Side-chain substitutions in a minibinder against a bacterial PD-(D/E)XK domain protein

The target is a bacterial PD-(D/E)XK endonuclease-like domain-containing protein, possibly a single domain of it: MMDFNSTESFSGRISALVDIGLRKVRDEQSPRTYLGASRLGVACERALQFEYAQAPVDPGRETQGRILRIFERGHVMEDCMLNWLEKAGFTVLTRNEVGEQFGFSAVDERLQGHVDGVIVSGPEGFVYPALWEHKCLGAKSWRDLEKHRLAKSKPVYAAQVAIYQAYLGLHEAPALFTALNADTMDIYAELVPYNGELAQRMSDRAVKIILATDAGELLPRSFLDEEHWECRMCAWRNRCWTSGEATG

The starting design is a helical minibinder of 91 residues: SFDFLKSEVKENLGDNKEIMKVFNKYIDLAQRLLEGDEPVTKEDLKELRRIFKKLAKLVKKEGASDVLNLLEFKYSRVSNALEIKYEKNQQ

Folding the sequences together gives this model.
Amino acid sequence: MMDFNSTESFSGRISALVDIGLRKVRDEQSPRTYLGASRLGVACERALQFEYAQAPVDPGRETQGRILRIFERGHVMEDCMLNWLEKAGFTVLTRNEVGEQFGFSAVDERLQGHVDGVIVSGPEGFVYPALWEHKCLGAKSWRDLEKHRLAKSKPVYAAQVAIYQAYLGLHEAPALFTALNADTMDIYAELVPYNGELAQRMSDRAVKIILATDAGELLPRSFLDEEHWECRMCAWRNRCWTSGEATG
Amino acid sequence: SFDFLKSEVKENLGDNKEIMKVFNKYIDLAQRLLEGDEPVTKEDLKELRRIFKKLAKLVKKEGASDVLNLLEFKYSRVSNALEIKYEKNQQ
């Protein structure tokens, strides 16, 4: 509790040191050169374009250290969920013959998806092989998912599942989608049938974003004005709206 | 089935002897592994990846972007199916 003559708390000082270290590690990583398929369901295509192009974010919109820790939590909990599925009798393929995370590459390696796993066998009553995707959610988000199910509650994740099923040829069995409640450790599970129409839309969207960005062309704005709630939360809000381009 | 892929490669790149040679080798290996009764080995998976990477590079050099996209899509599905077959052989 003690903060000797500072407006900053001791906990705040520790967090700042952690954040500096985490950002240093992240900044030393090579920039990604591909569009991530997991994000294709996001409403604003121009935001995805900025993400793919690695456009500088607005000042003050850099990824906070807390968010980096949340990402790490998700990775750790995914490893836990894998272990629990295996203890339950599922066999899950997560890495290929050279030890790389399982996934796919498309559009001359400019679109990539990395899957949590492919369930190749397990208990009776399930159809194999099936895509497995996992998320770790805060309690409120988890309860919304439980109440409304994947397609309504988490359309971005539904889009991710669909395009992954298409590219990996896992469309003949429903995907197993699991979500862990970060507060309670409750497990949500849903069998997600293949949505071929959604998969096609996401593939077409990916190609459009990649080709436009590579050609130096900025896609139209997705919303009428910058006060739309998604624009208010967008890391590229100023960049998007100072360009003077009309909305699409 | 590889019929659509074969048709597209021949129509757009059929005059390129090196591409056709590598493509036919890729298809022959992929079909043998998918359809054969013999276990898929780790070496088979590595060889298929190697041949595919060579093929993709040649097709990219020719600027045949639509064919390259089709090759990548089909390879993703073939590779996944063979990885699953390999894993089942190990159970």

The site on the target combines a largely hydrophobic surface (Leu93, Phe102, Phe104, Val118, Val120, Pro129 and Ala166 to Leu170) with loops bearing the acidic Glu97, Asp108 and Glu109. The binder meets it with helices 3 and 4. Every structure and binding outcome here comes from prediction, and none has been measured. Each step alters the best design so far, called the template, and is compared with it. All substitutions are in the binder.

The first step combines E72D and Q91Y. Glu72 in helix 4 lies against target Ala106 and hydrogen-bonds to the backbone of Val107, Asp108 and Glu109, while the C-terminal Gln91 bonds to target Ser121. The modelled interface deteriorates sharply, and the template stays. The shorter Asp72 no longer reaches the Glu109 backbone, and Tyr91 finds no stable partner. Either loss could be responsible.

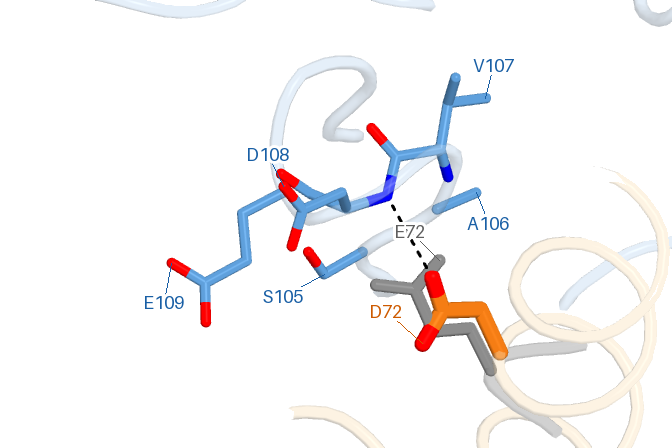
E72D beside target Ser105 to Glu109, with the old side chain gray, the new one orange and target residues blue. Each close-up shows one of several predicted models, with close polar atoms joined by dashes; the text follows the consensus of the predictions, so the two can differ.

Next come Y26F and S76N. Tyr26 in helix 2 has no persistent target contact, and Ser76 in helix 4 only grazes target Phe104, Ser105, Tyr167 and Leu168. The variant is expected to be a stronger binder and becomes the template. Asn76 rests on Phe104 and hydrogen-bonds to the Ser105 backbone, which suggests that its amide spans a gap serine leaves open. Phe26 stays off the interface, although an indirect contribution cannot be excluded.

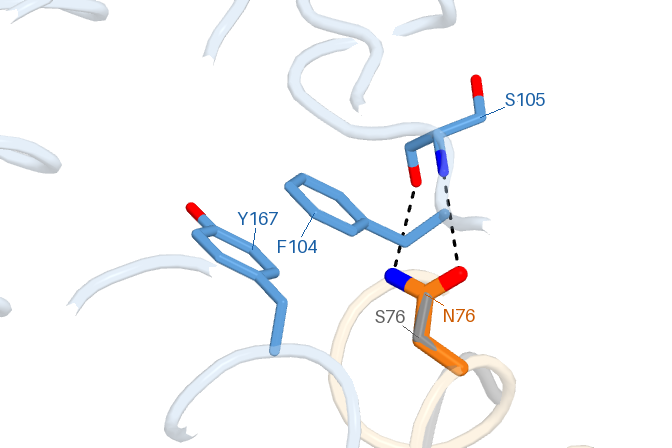
S76N with target Phe104, Ser105 and Tyr167.

The third step makes F73Y and I84T, both in helix 4. Phe73 touches target Tyr167, and Ile84 sits on target Val118, Val120 and Pro129. The modelled interface deteriorates severely, and both substitutions are dropped. No reliable binding pose emerges. A hydroxyl at position 84 plausibly suits its hydrophobic surroundings poorly, but this step cannot separate the two changes.

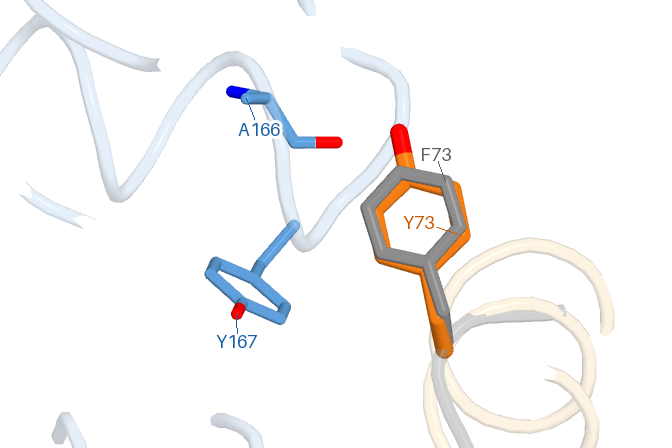
F73Y near target Ala166 and Tyr167, with the variant superimposed on the template's pose.

L45H and N80D follow. Leu45 in helix 3 leans on target Glu97, while Asn80 in helix 4 contacts target Phe102 and Leu168 and bonds to the latter's backbone. A much weaker binder is expected, so the template is unchanged. The prediction cannot place this variant with confidence. Aspartate lacks asparagine's side-chain hydrogen-bond donor and would bury a charge among nonpolar groups, a likely cost, though His45 may share the blame.

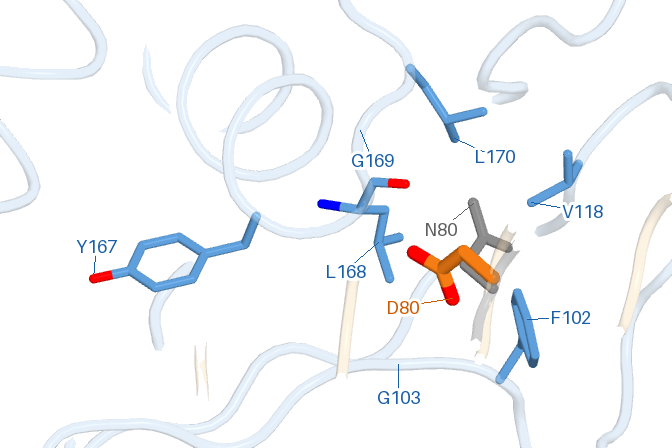
N80D overlaid on the template's pose, among target Phe102, Val118, Leu168 and Leu170.

Step five pairs K60R with I84V. Lys60 in helix 3 forms a salt bridge with target Asp108, and Ile84 covers target Val118, Val120 and Pro129. The modelled interface deteriorates, and the pair is discarded. Arg60 preserves the salt bridge, whereas Val84 loses touch with Val118, so the smaller hydrophobic side chain is the likelier cause.

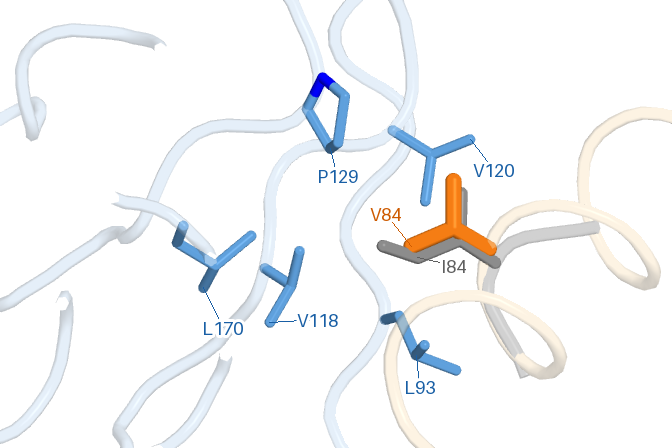
I84V with target Val118, Val120 and Pro129.

R49M and R77N replace two arginines. Arg49 in helix 3 pairs with target Glu97, and Arg77 in helix 4 bonds to the backbone of target Ala166 and lies against Gly169. This variant is expected to be a far weaker binder and is set aside. It has no dependable pose. Methionine cannot form the salt bridge and asparagine is probably too short to reach Ala166, but their separate costs are unknown.

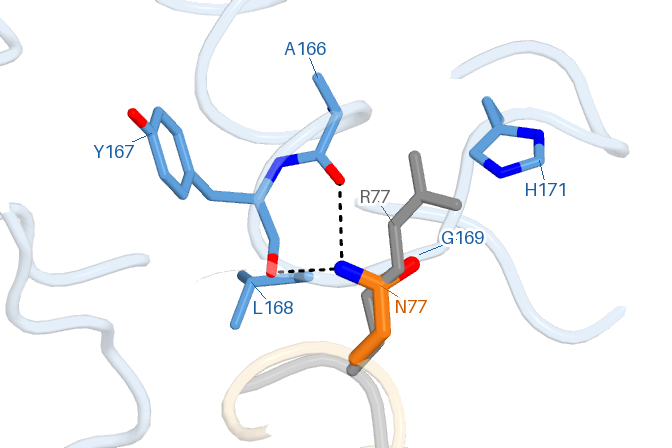
R77N with target Ala166 to Gly169 and His171.

The seventh step introduces L68F and K88E in helix 4. Leu68 contacts target Asp108, and Lys88 just brushes target Val120. The modelled interface deteriorates markedly, leaving the template in place. Again the binder's position is uncertain. A ring might crowd the Asp108 loop, or the charge reversal might be unfavorable near an acidic site, but the contacts do not settle this.

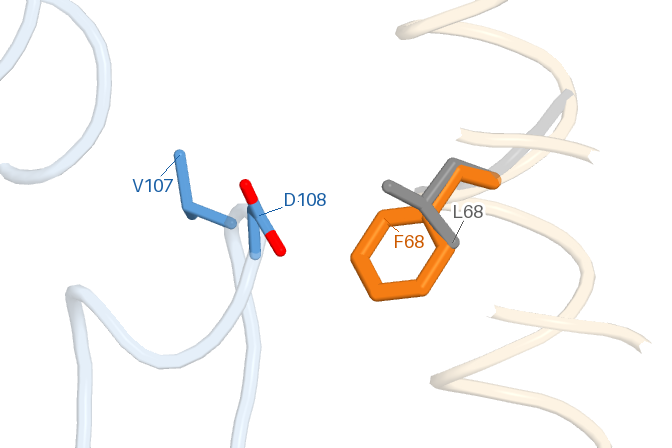
L68F beside target Val107 and Asp108, with the variant placed in the template's pose.

S1D and N80L are tested next. The N-terminal Ser1 has no lasting target contact, and Asn80 touches target Phe102 and Leu168, bonding to the Leu168 backbone. The modelled interface improves, and both substitutions enter the template. Leu80 gives up the hydrogen bond but nestles among Phe102, Val118, Leu168 and Leu170. Binder Glu72, Arg77 and Glu87 gain contact with target Asp108, Leu168 and Leu93, respectively, while Ile84 leaves Val118 and Gln91 releases Ser121. Since Asp1 remains off the interface, better filling of the hydrophobic pocket is the probable explanation.

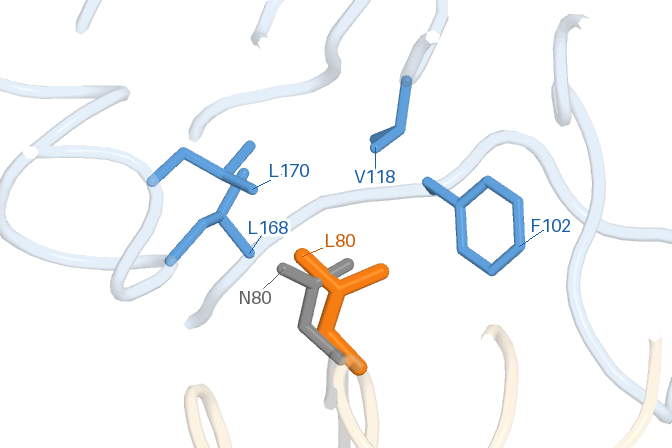
N80L with target Phe102, Val118, Leu168 and Leu170.

Step nine combines F73Y with E83Y. Phe73 lies on target Tyr167. Glu83 in helix 4 touches target Asn96 and Phe102 and bonds to the backbone of Glu97, close to that residue's like charge. The modelled interface is essentially unchanged, and the template is retained. Tyr73 keeps the Tyr167 contact, and Tyr83 spreads across Leu93, Asn96, Glu97 and Phe102 and bonds to the Arg95 backbone, without net benefit. The apparent tolerance of Tyr73 points to I84T as the problem in step three, although the template has since changed.

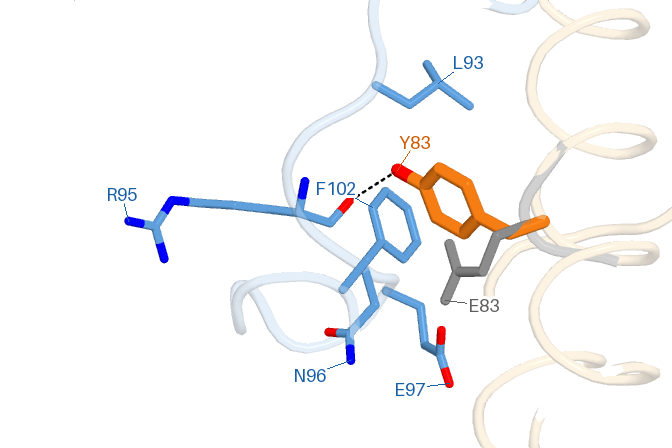
E83Y with target Leu93, Arg95, Asn96, Glu97 and Phe102.

E87W is made alone, near the end of helix 4, where Glu87 touches target Leu93. The result is expected to be a stronger binder and takes over as the template. Trp87 covers target Thr91, Leu93 and Val120. The gain belongs to this substitution, probably because the broad indole buries a largely nonpolar strand surface that a carboxylate matches poorly.

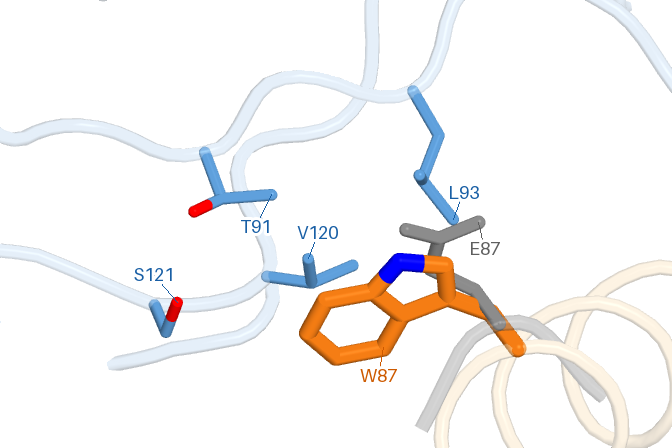
E87W with target Thr91, Leu93, Val120 and Ser121.

Another single substitution, E83S, replaces the glutamate that contacts target Asn96, Glu97 and Phe102. The modelled interface holds steady, and serine is not adopted. Ser83 touches only Phe102. Either the lost contacts matter little, or relief of repulsion from Glu97 offsets them.

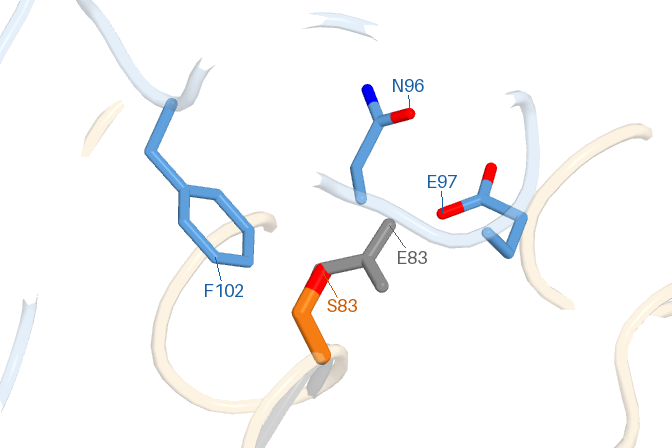
E83S with target Asn96, Glu97 and Phe102.

Step twelve makes N69M and E83H. Asn69 in helix 4 skims target Val107 and Asp108, and Glu83 lies by target Asn96, Glu97 and Phe102. Expected binding stays about the same, and neither change is kept. Met69 settles on Val107, while His83 retains the glutamate's contacts and adds a hydrogen bond to the Glu97 side chain. The contacts do not explain why these additions bring no gain.

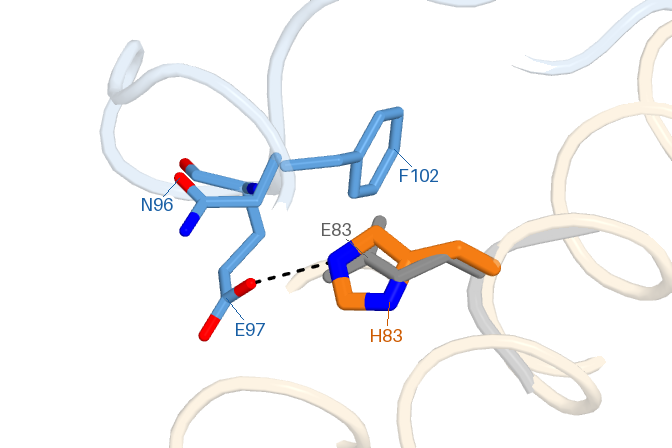
E83H with target Asn96, Glu97 and Phe102.

N76S restores the original serine, alongside E83I. Asn76 touches target Phe104 and bonds to the Ser105 backbone, and Glu83 bonds to the target Glu97 backbone. The modelled interface shows no clear change, so the template stands. Both bonds disappear, but Ser76 keeps Phe104, Ile83 keeps Asn96 and Phe102, and binder Asn69 gains a bond to the target Val107 backbone. The Asn76 bond thus appears dispensable in this setting, possibly through compensation.

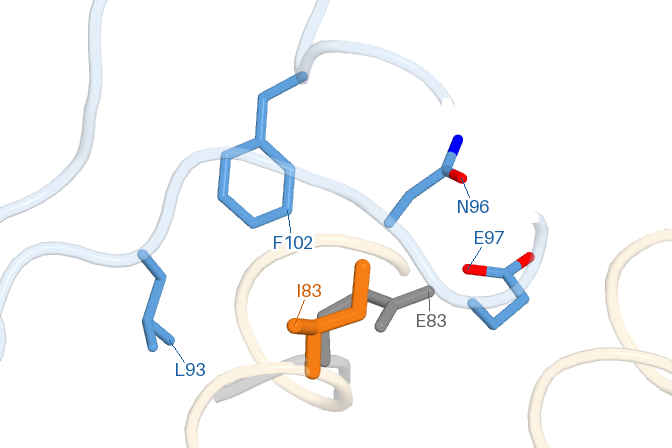
E83I with target Leu93, Asn96, Glu97 and Phe102.

E83I is then paired with L80Y. Leu80 occupies the pocket of target Phe102, Val118, Leu168 and Leu170, with Glu83 alongside at Asn96, Glu97 and Phe102. The variant is expected to be a weaker binder and is not carried forward. Tyr80 bonds to the target Gly103 backbone but abandons Val118 and Leu170, and Ile83 touches only Phe102. Binder Glu72 also loses its bond to target Glu109. As Ile83 was tolerated in the preceding step, a poor fit of tyrosine is the more likely cause.

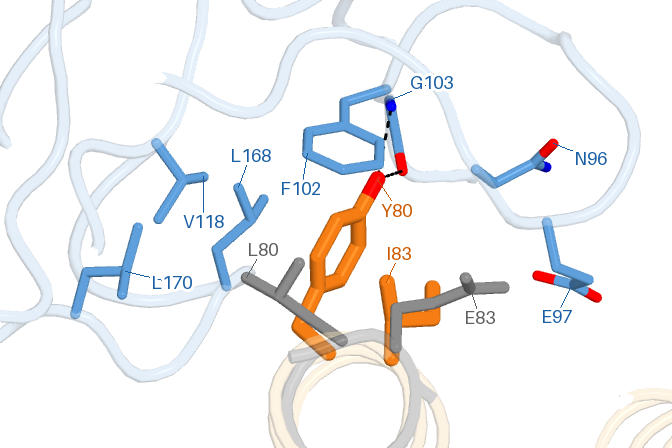
L80Y and E83I with target Asn96, Glu97, Phe102, Gly103, Val118, Leu168 and Leu170.

Step fifteen brings K60F and L80R, replacing the lysine paired with target Asp108 and the leucine in the Phe102 pocket. The modelled interface deteriorates, and both are rejected. Phe60 touches Asp108 but cannot form a salt bridge. Arg80, like tyrosine, bonds to Gly103 and leaves Val118 and Leu170, and the bond from binder Glu72 to target Glu109 is again lost. Both substitutions plausibly contribute.

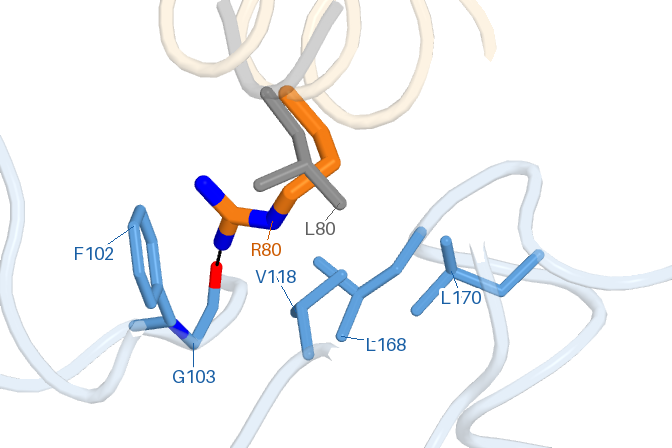
L80R with target Phe102, Gly103, Val118, Leu168 and Leu170.

K46T and E72R come next. Lys46 in helix 3 is only marginally in contact with target Glu97 and Val98, while Glu72 bonds to the target backbone from Val107 to Glu109 despite the nearby charge of Asp108. A weaker binder is expected, and the template is kept. Thr46 remains marginal. Arg72 gains a salt bridge with Glu109 but forfeits the backbone bonds, and binder Leu68 parts from Asp108. Together with E72D, this suggests that the loop favors a hydrogen-bond acceptor of glutamate's length over a complementary charge.

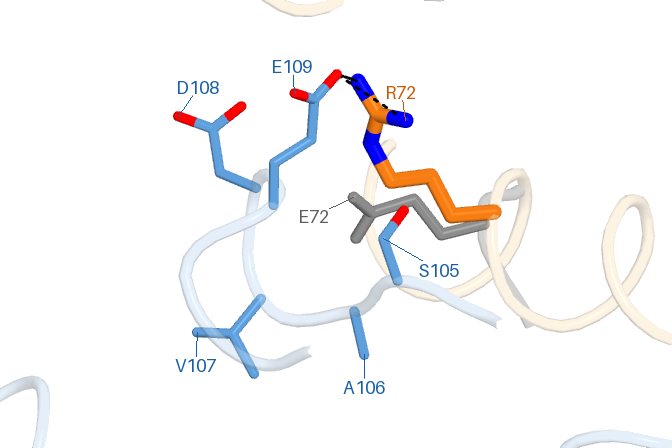
E72R with target Ser105 to Glu109.

K46Y, on its own, replaces the lysine at the fringe of target Glu97 and Val98. The modelled interface neither improves nor deteriorates appreciably, and Lys46 stays. Tyr46 lies against both residues, and binder Lys53 forms a salt bridge with target Glu109, but Glu83 loses its bond to the Glu97 backbone. These peripheral changes may cancel or simply carry little weight.

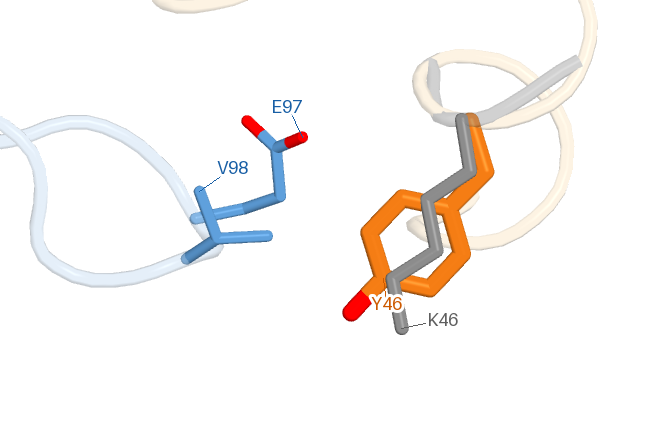
K46Y with target Glu97 and Val98.

The best design overall is the template from step ten, carrying S1D, Y26F, S76N, N80L and E87W. Its interface is predicted with confidence, and it is expected to be a much stronger binder than the starting design.

Its sequence is: DFDFLKSEVKENLGDNKEIMKVFNKFIDLAQRLLEGDEPVTKEDLKELRRIFKKLAKLVKKEGASDVLNLLEFKYNRVSLALEIKYWKNQQ

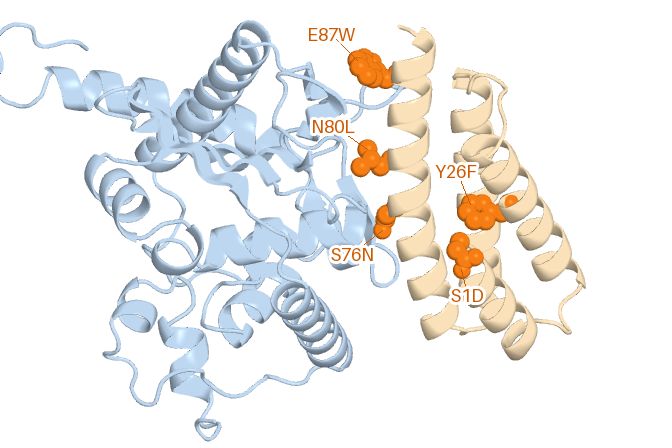
The final complex, with the target pale blue, the binder pale orange and side chains that differ from the start as orange spheres.

For this target, the predictions favor a hydrophobic face along binder helix 4: leucine at 80 in the Phe102 pocket, isoleucine at 84 on Val120 and Pro129, and tryptophan at 87 over Thr91, Leu93 and Val120. They also favor side chains that reach the target backbone, notably Glu72 at Val107 to Glu109 and Arg77 at Ala166, with Asn76 less certainly needed. Binder Arg49 and Lys60 complement target Glu97 and Asp108 and appear worth keeping, as do Leu45, Leu68 and an aromatic ring at 73. Position 83 accepts varied chemistry, and added contacts at 46 and 69 bring no predicted gain. The changes to avoid, all inferred from paired substitutions, are a charge or a bulky tyrosine at 80, a smaller or polar residue at 84, and shortening or reversing the charge of Glu72.